# Design review: a nanobody against a Vibrionaceae DUF2513 protein

The target was a DUF2513 domain-containing protein from Vibrionaceae.

Target sequence: MRNDYDYMKKILGVFLEHPLPTINWGEFVELKDFDEHKFVHHMEILIDKGLVCSIWPDSSLNFSRRHDSYTYPGSPIRLTADGHDFASELDRSETLKVITGRFKEEGLSVVIDVAKKLARSRIEKELEQLV

Starting nanobody (VHH): QVQLQESGGGLVQPGGSLRLSCAASGTDIRLQSLGWYRQAPGKERELVASITSRGKTNYAESVEGRFTISRDNVKNTLYLQMNSLKPEDTAMYYCRDFDINSWGQGTQVTVSS

Folding the sequences together gives this model.
């Protein structure tokens, strides 16, 4: 399954829009046309890159497939600091446009670096305007 | 022990209505995100309606405008109101609690003339 960065933005948006910093797995059923295969694919990538983590110490975030359904981990989850930074940048339409237009075939590590560079450039321009 | 028990399925004519119930015990549904799945023969289970712990609802495109998910926190029961039923809605319907990975045993809905 190929990465869908518009879909990844929607997943990360559930964290950003939630009133609490930690959420339960059931919150993601709010995604339109919820597809467990697509959701698990993208969530596993976010976990593998250290953008999402368990709030329980020593808890692994492993999904298991049983027949025609998924079993989710028991631990509530949160964005890591890196996850918050990436989610905030991907939520910007300019960042998403650059990624989907020029970097859509790159690995997530490269996409994260592109997002960081765009953020730094923006901040540097803003700081130049503060006297 | 957590138990989810569906009821309210049956045989109905096209255009008819049914209301499915999922009675929960051993868990408090106020704190849970819940959903209704269906499975037609030879197909994977599909999510048709969901409700988050905060009350936000979502529906599959094929049922939007016809089905309504709701819950009664006093009775600890999840509902699915199904209106304008079509033969394509024929399936076994399951309730699910996403936060504890729990499923009901299912209730059959058959839409046929």
């Amino acid at each position: 399954m190929r990465n869908d960065y518009d879909y990844m933005k929607k997943i990360l948006g559930v964290f950003l829009e939630h009133p609490l910093p930690t959420i339960n797995w059931g919150e993601f059923v709010e995604l339109k046309d919820f597809d467990e295969h697509k959701f698990v694919h993208h969530m596993e990538i976010l976990i593998d890159k250290g953008l999402v983590c368990s709030i329980w110490p020593d808890s692994s975030l492993n999904f298991s497939r049983r027949h025609d359904s998924y079993t989710y981990p028991g631990s509530p989850i949160r964005l890591t600091a890196d996850g918050h930074d990436f989610a905030s940048e991907l939520d910007r339409s300019e960042t998403l446009k650059v990624i989907t237009g020029r970097f859509k075939e790159e690995g997530l590590s490269v996409v994260i670096d592109v997002a960081k560079k765009l953020a730094r450039s923006r901040i540097e321009k803003e700081l130049e305007q503060l006297v | 022990q957590v138990q989810l028990q569906e009821s309210g399925g049956g045989l109905v004519q096209p255009g008819g209505s049914l209301r499915l119930s999922c009675a929960a015990s051993g868990t408090d549904i106020r704190l849970q995100s819940l959903g209704w799945y269906r499975q037609a023969p030879g197909k994977e289970r599909e999510l048709v309606a969901s409700i988050t712990s905060r009350g936000k609802t979502n529906y599959a495109e094929s049922v939007e405008g016809r089905f309504t998910i709701s819950r009664d926190n006093v009775k600890n029961t999840l509902y699915l109101q199904m209106n304008s039923l079509k033969p394509e809605d024929t399936a076994m319907y399951y309730c699910r609690d996403f936060d504890i990975n729990s499923w009901g045993q299912g209730t059959q809905v058959t839409v046929s003339s």

The site combined an acidic stretch of helix and loop, including Gly26, Glu27, Val29, Glu30 and Glu36, with the strands and loops from Arg65 to Pro73. Numbering is sequential along each chain and follows no antibody scheme.

All structures and outcomes came from computation, and none was measured experimentally. Each mutant was compared with the template, the best design up to that point.

## 1. Lys56Ser + Phe98Tyr + Asp99Gly

In the starting nanobody, CDR2 Lys56 formed a salt bridge with target Glu30. In CDR3, Phe98 rested against target Gly26 and Val29, and Asp99 hydrogen-bonded to the Gly26 backbone. The mutant ranked far worse and could not be placed reliably on the target. Losing two polar contacts may have contributed, but the mutations were not separated.

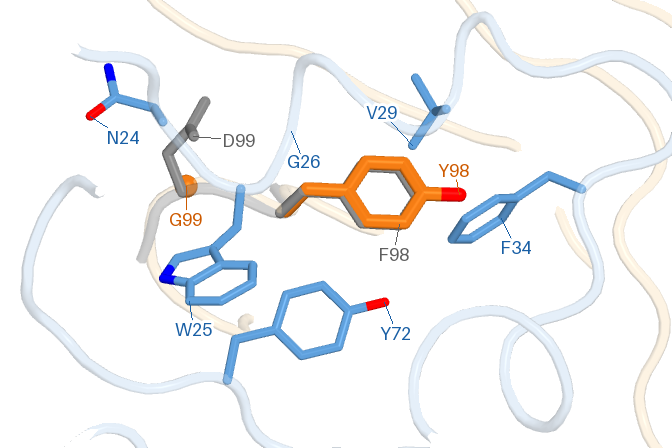
Phe98Tyr and Asp99Gly near target Gly26, Val29 and Tyr72, with old side chains gray, new ones orange and target residues blue. These views use one predicted model apiece and draw its polar contacts as dashes; only those that persist from model to model count as bonds in the text.

## 2. Thr52Lys + Ser53Lys + Asp99Ser

CDR2 Thr52 lay against target Glu30, its neighbor Ser53 hydrogen-bonded to target Glu27, and Asp99 held the backbone of target Gly26. Predicted affinity decreased sharply, and no dependable binding mode emerged. Although lysines complement an acidic surface in charge, they may have been too long for these close-set positions.

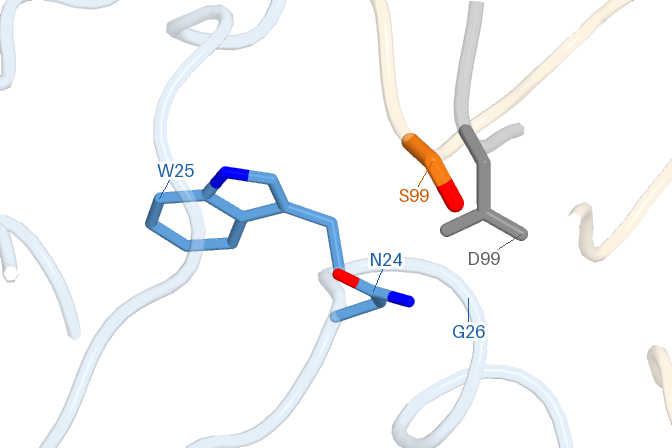
Asp99Ser beside target Asn24, Trp25 and Gly26.

## 3. Ser33Gly + Ser53Phe + Asn58Arg

CDR1 Ser33 touched target Gly26 and hydrogen-bonded to its backbone, while Ser53 bonded to target Glu27. CDR2 Asn58 bonded to the target backbone at Glu30 and Leu31 and leaned on Lys32. The result was a large predicted loss, with an uncertain pose. Three small hydrogen-bonding side chains had gone at once, and any could have mattered.

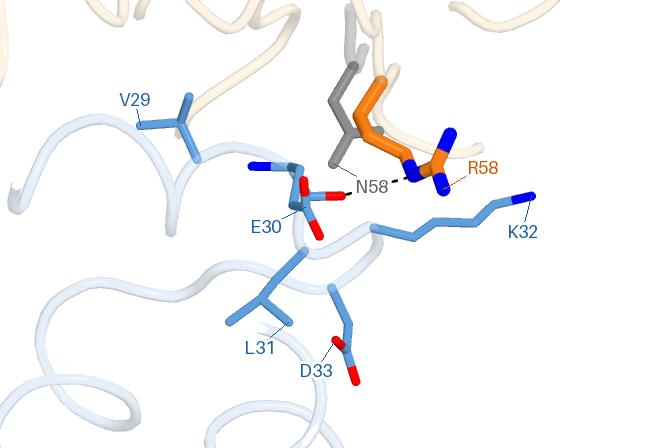
Asn58Arg beside the target stretch from Val29 to Asp33.

## 4. Arg54Ala

CDR2 Arg54 contacted target Pro19 and formed salt bridges with target Glu27 and Glu30. The mutant underperformed in silico. Alanine made no lasting contact, and a new hydrogen bond from binder Asn58 to the target Val29 backbone did not compensate. Arginine's reach, charge or both probably mattered.

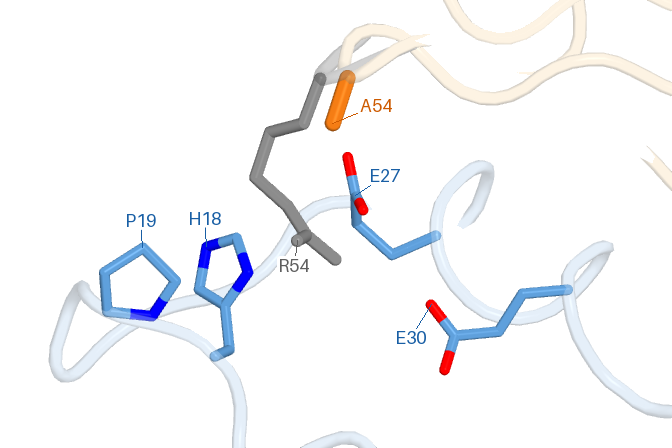
Arg54Ala with target His18, Pro19, Glu27 and Glu30.

## 5. Ser33Pro

Proline replaced the CDR1 serine that sat against target Gly26 and bonded to its backbone. This was predicted to be very harmful, and the complex could not be modelled with confidence. Proline lacks a backbone NH and restricts the chain, so it may have distorted this part of the nanobody.

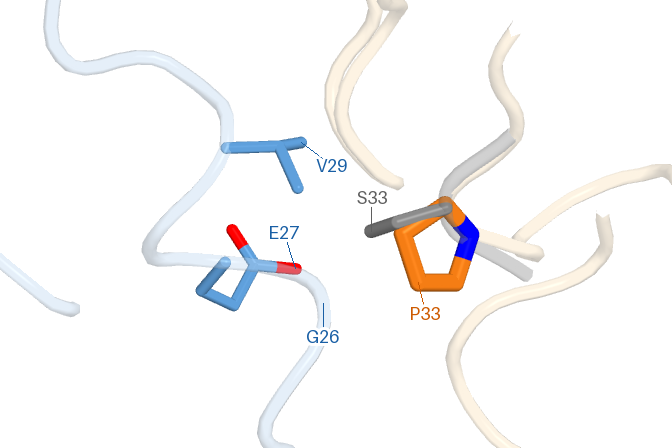
Ser33Pro facing target Gly26, Glu27 and Val29.

## 6. Ser33Thr

This mutation kept the hydroxyl with which Ser33 bonded to target Gly26 and added a methyl group. It ranked worse. Thr33 still touched Gly26, but both it and binder Asp99 lacked the earlier hydrogen bonds to that residue. Framework Tyr37 and Arg45 gained contacts with target Glu36 and His67, respectively. The branched side chain may have nudged the nanobody into a poorer fit.

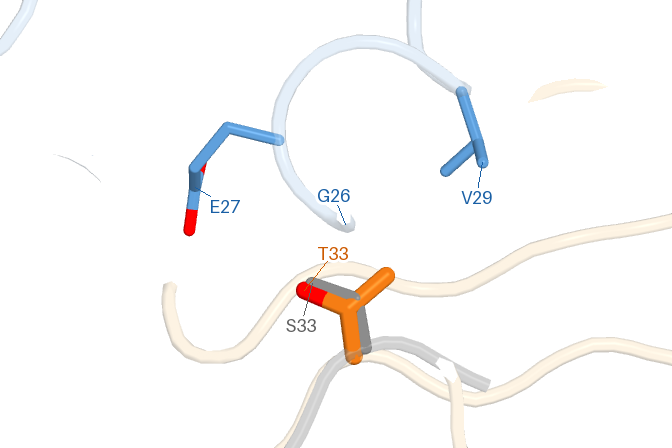
Ser33Thr next to target Gly26, Glu27 and Val29.

## 7. Ser33Asn

The same serine, with its bond to target Gly26, became a longer polar residue. Predicted affinity was essentially unchanged, and the starting design remained the template. Asn33 touched target Gly26 and Glu27 and hydrogen-bonded to the latter, apparently an even trade.

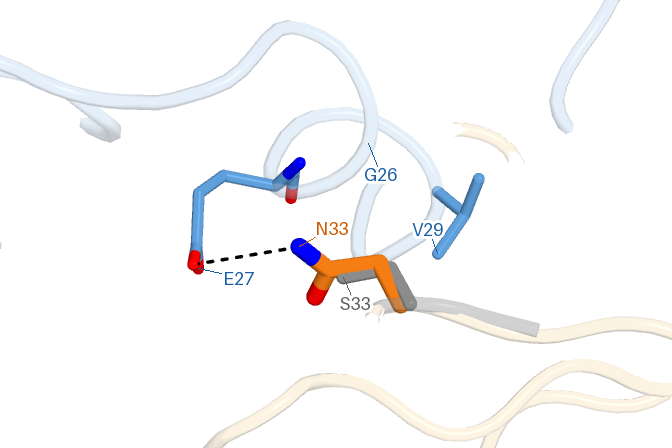
Ser33Asn alongside target Gly26, Glu27 and Val29.

## 8. Ser50Gly + Phe98Ile + Asn101Ser

CDR2 Ser50 touched target Val29 and bonded to its backbone, and Phe98 covered target Gly26 and Val29. CDR3 Asn101 lay against target Thr71 and bonded to the Tyr72 backbone. The mutant ranked far better and became the template.

Ile98 kept both of phenylalanine's partners and added target Tyr72, whereas Gly50 and Ser101 only grazed the target. Framework Arg45 gained packing with target His67 and hydrogen bonds to the His67 and Asp68 backbones. Binder Ser33, Tyr37 and Asn58 lost their respective bonds to target Gly26, Glu36 and Glu30. Less bulk around target Val29 may have let the surfaces settle together, though no single mutation could be credited.

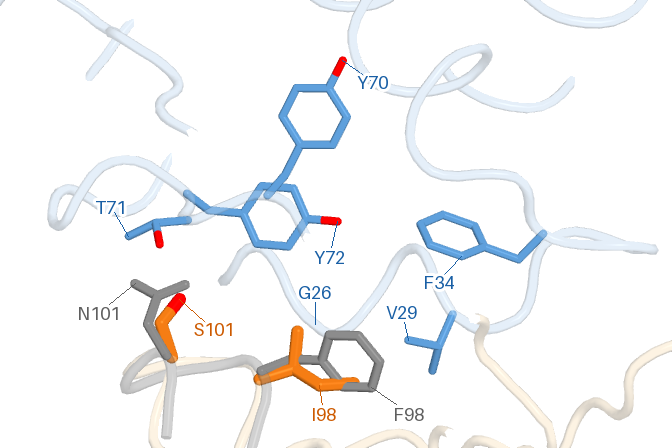
Phe98Ile and Asn101Ser with target Gly26, Val29, Thr71 and Tyr72.

## 9. Ser101Asn

Binder Ser101, which scarcely reached target Thr71 and Tyr72, reverted to asparagine. The mutant outperformed the template in silico and replaced it, carrying Ser50Gly + Phe98Ile forward. Asn101 again lay against Thr71 and bonded to the Tyr72 backbone, probably because its amide spanned a gap that serine could not. The previous gain therefore appeared to come from position 50, 98 or both.

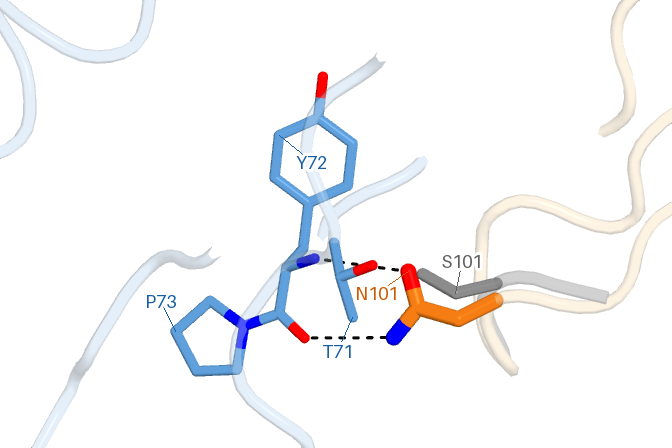
Ser101Asn beside target Thr71, Tyr72 and Pro73.

## 10. Ser33Ala + Lys56Arg + Asp99Arg

In the new template, Ser33 touched target Gly26, and Lys56 formed salt bridges with target Glu17 and Glu30. Asp99 contacted target Asn24 and bonded to the Gly26 backbone. The combination gave a predicted loss.

Ala33 retained its contact, Arg56 kept only the Glu30 bridge, and Arg99 instead engaged target Tyr72, Pro73 and Gly74. Framework Gln39 lost its bond to target Asp68, and framework Glu44 its polar links to target His37 and Arg65. The redirected CDR3 contact may have tilted the framework away.

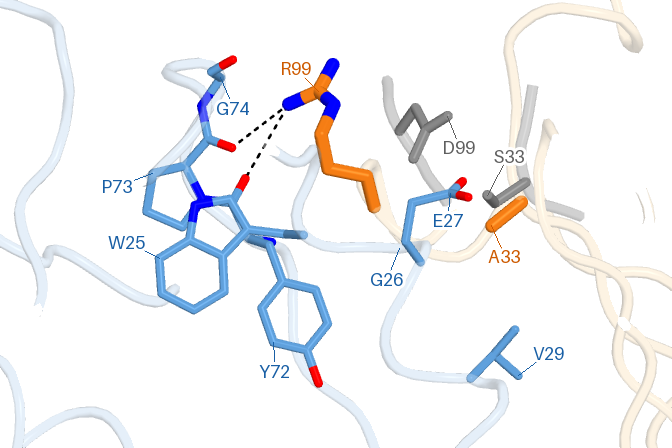
Asp99Arg and Ser33Ala among target Gly26, Glu27, Tyr72, Pro73 and Gly74.

## 11. Gly50Lys

Binder Gly50, in marginal contact with target Val29, received a long, charged side chain. Predicted affinity decreased steeply, and no trustworthy pose was found. There was probably too little room for lysine against the target helix.

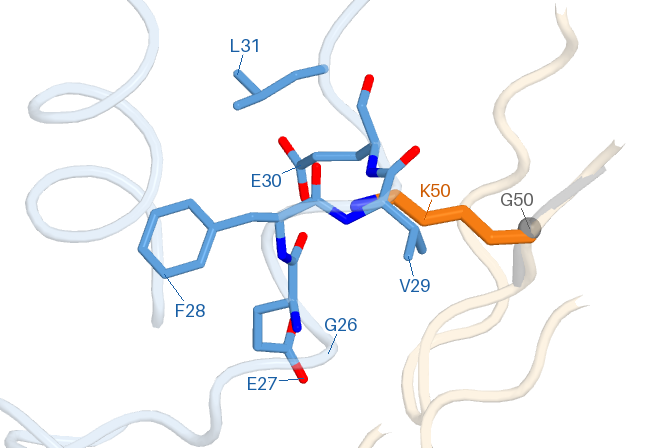
Gly50Lys laid onto the template's pose, with target residues Gly26 to Leu31.

## 12. Gly50Asn + Ile51Gln + Asp99Thr

CDR2 Gly50 and Ile51 only brushed target Val29, while Asp99 engaged target Asn24 and Gly26. This mutant ranked far worse, with no well-defined complex. Crowding at position 50 was again plausible, but making Ile51 polar or removing the Asp99 carboxylate could also have contributed.

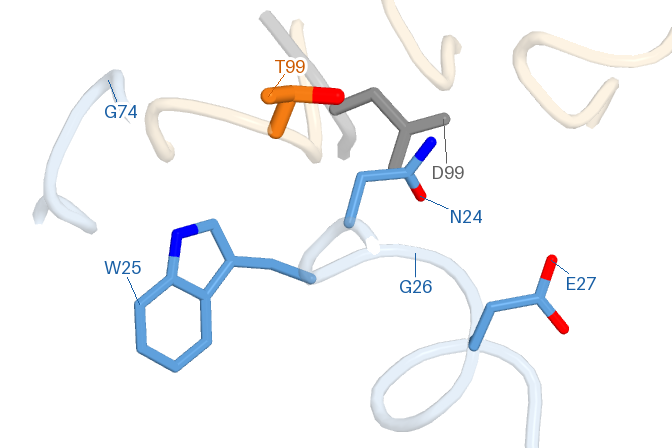
Asp99Thr near target Asn24, Trp25, Gly26 and Gly74.

## 13. Asn58Leu

The template's Asn58 hydrogen-bonded to the target backbone at Val29 and Leu31 and rested on Glu30. Leucine was predicted to be very harmful, leaving the nanobody's placement unresolved. It is similar in size but has no amide, which suggested that these hydrogen bonds were an important anchor.

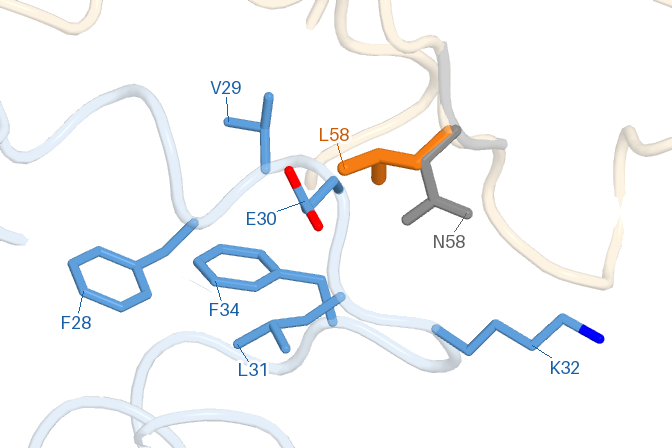
Asn58Leu laid onto the template's pose, near target Val29, Glu30, Leu31 and Lys32.

## 14. Ser33Ala

Ser33, which touched target Gly26 without a hydrogen bond in this template, lost its hydroxyl. The mutation was predicted to be harmless, ranking about level, and was not carried forward. Ala33 kept the contact, and the backbone of binder Ser53 gained a bond to target Glu27. The hydroxyl seemed dispensable, pointing to Lys56Arg, Asp99Arg or both as the problem in mutant 10.

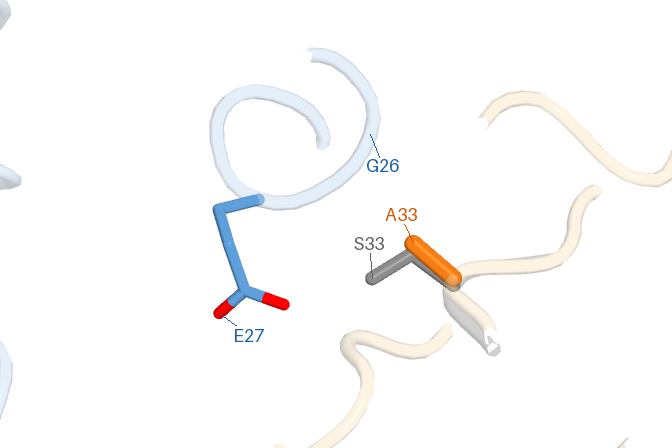
Ser33Ala against target Gly26 and Glu27.

## 15. Gly50Ser + Arg54Leu + Lys56Arg

In the template, Gly50 hardly met target Val29, Arg54 lay against target His18 and Pro19, and Lys56 paired with target Glu17 and Glu30. The mutant underperformed in silico by a wide margin.

Ser50 regained its packing and hydrogen bond with Val29, Leu54 kept both neighbors, and Arg56 bridged only to Glu30. Binder Ser53 and Asn58 gained hydrogen bonds, while framework Glu44 lost contact with target Asp68. These contacts did not readily explain so large a loss, although the Glu17 bridge disappeared in both mutants containing Arg56.

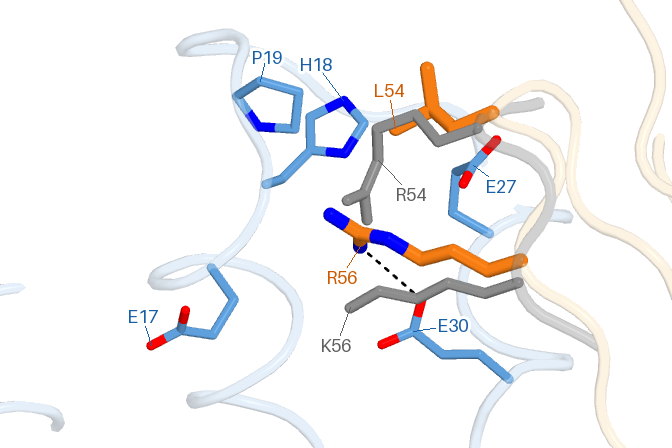
Arg54Leu and Lys56Arg with target Glu17, His18, Pro19 and Glu30.

## 16. Thr52Lys

Binder Thr52, which sat against target Glu27 in this template, became lysine. A large predicted loss followed, without a credible pose. As in mutant 2, which shared this mutation, limited space probably outweighed any attraction to the nearby glutamates.

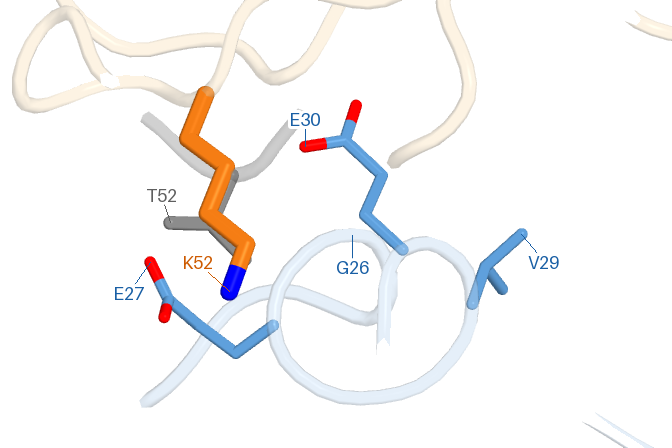
Thr52Lys near target Gly26, Glu27, Val29 and Glu30.

## The best design and what the predictions favored

Mutant 9 was the best design, differing from the start only by Ser50Gly + Phe98Ile. It ranked far better than the starting nanobody, and its interface was predicted with confidence.

Final sequence: QVQLQESGGGLVQPGGSLRLSCAASGTDIRLQSLGWYRQAPGKERELVAGITSRGKTNYAESVEGRFTISRDNVKNTLYLQMNSLKPEDTAMYYCRDIDINSWGQGTQVTVSS

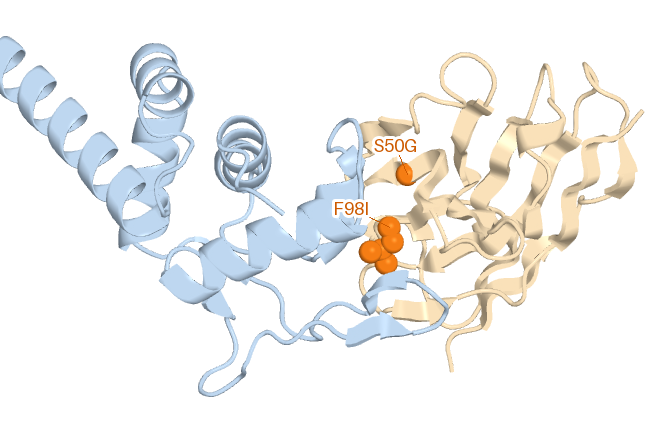
The final complex, with the target pale blue, the nanobody pale orange and Ser50Gly + Phe98Ile marked by orange spheres.

The predictions favored a close fit over target Gly26 and Val29, with glycine at binder position 50 and isoleucine at 98, a pair whose separate contributions remained unresolved. They also favored asparagines at binder positions 58 and 101, both hydrogen-bonding to the target backbone, and a long arginine at 54 beside target Pro19. Binder position 33 accepted serine, alanine or asparagine.

The best model retained binder Lys56 between target Glu17 and Glu30, and Asp99 at target Gly26, though neither was mutated alone. Binder Arg96 paired with target Glu36, while framework Gln39, Glu44, Arg45 and Trp103 met the target's Arg65 to Ser69 segment; these positions were never varied.

The predictions argued against lysine at binder positions 50 and 52, proline or threonine at 33, and leucine at 58. Despite the site's acidity, they favored compact residues at its center and polar side chains reaching the target backbone over added positive charge.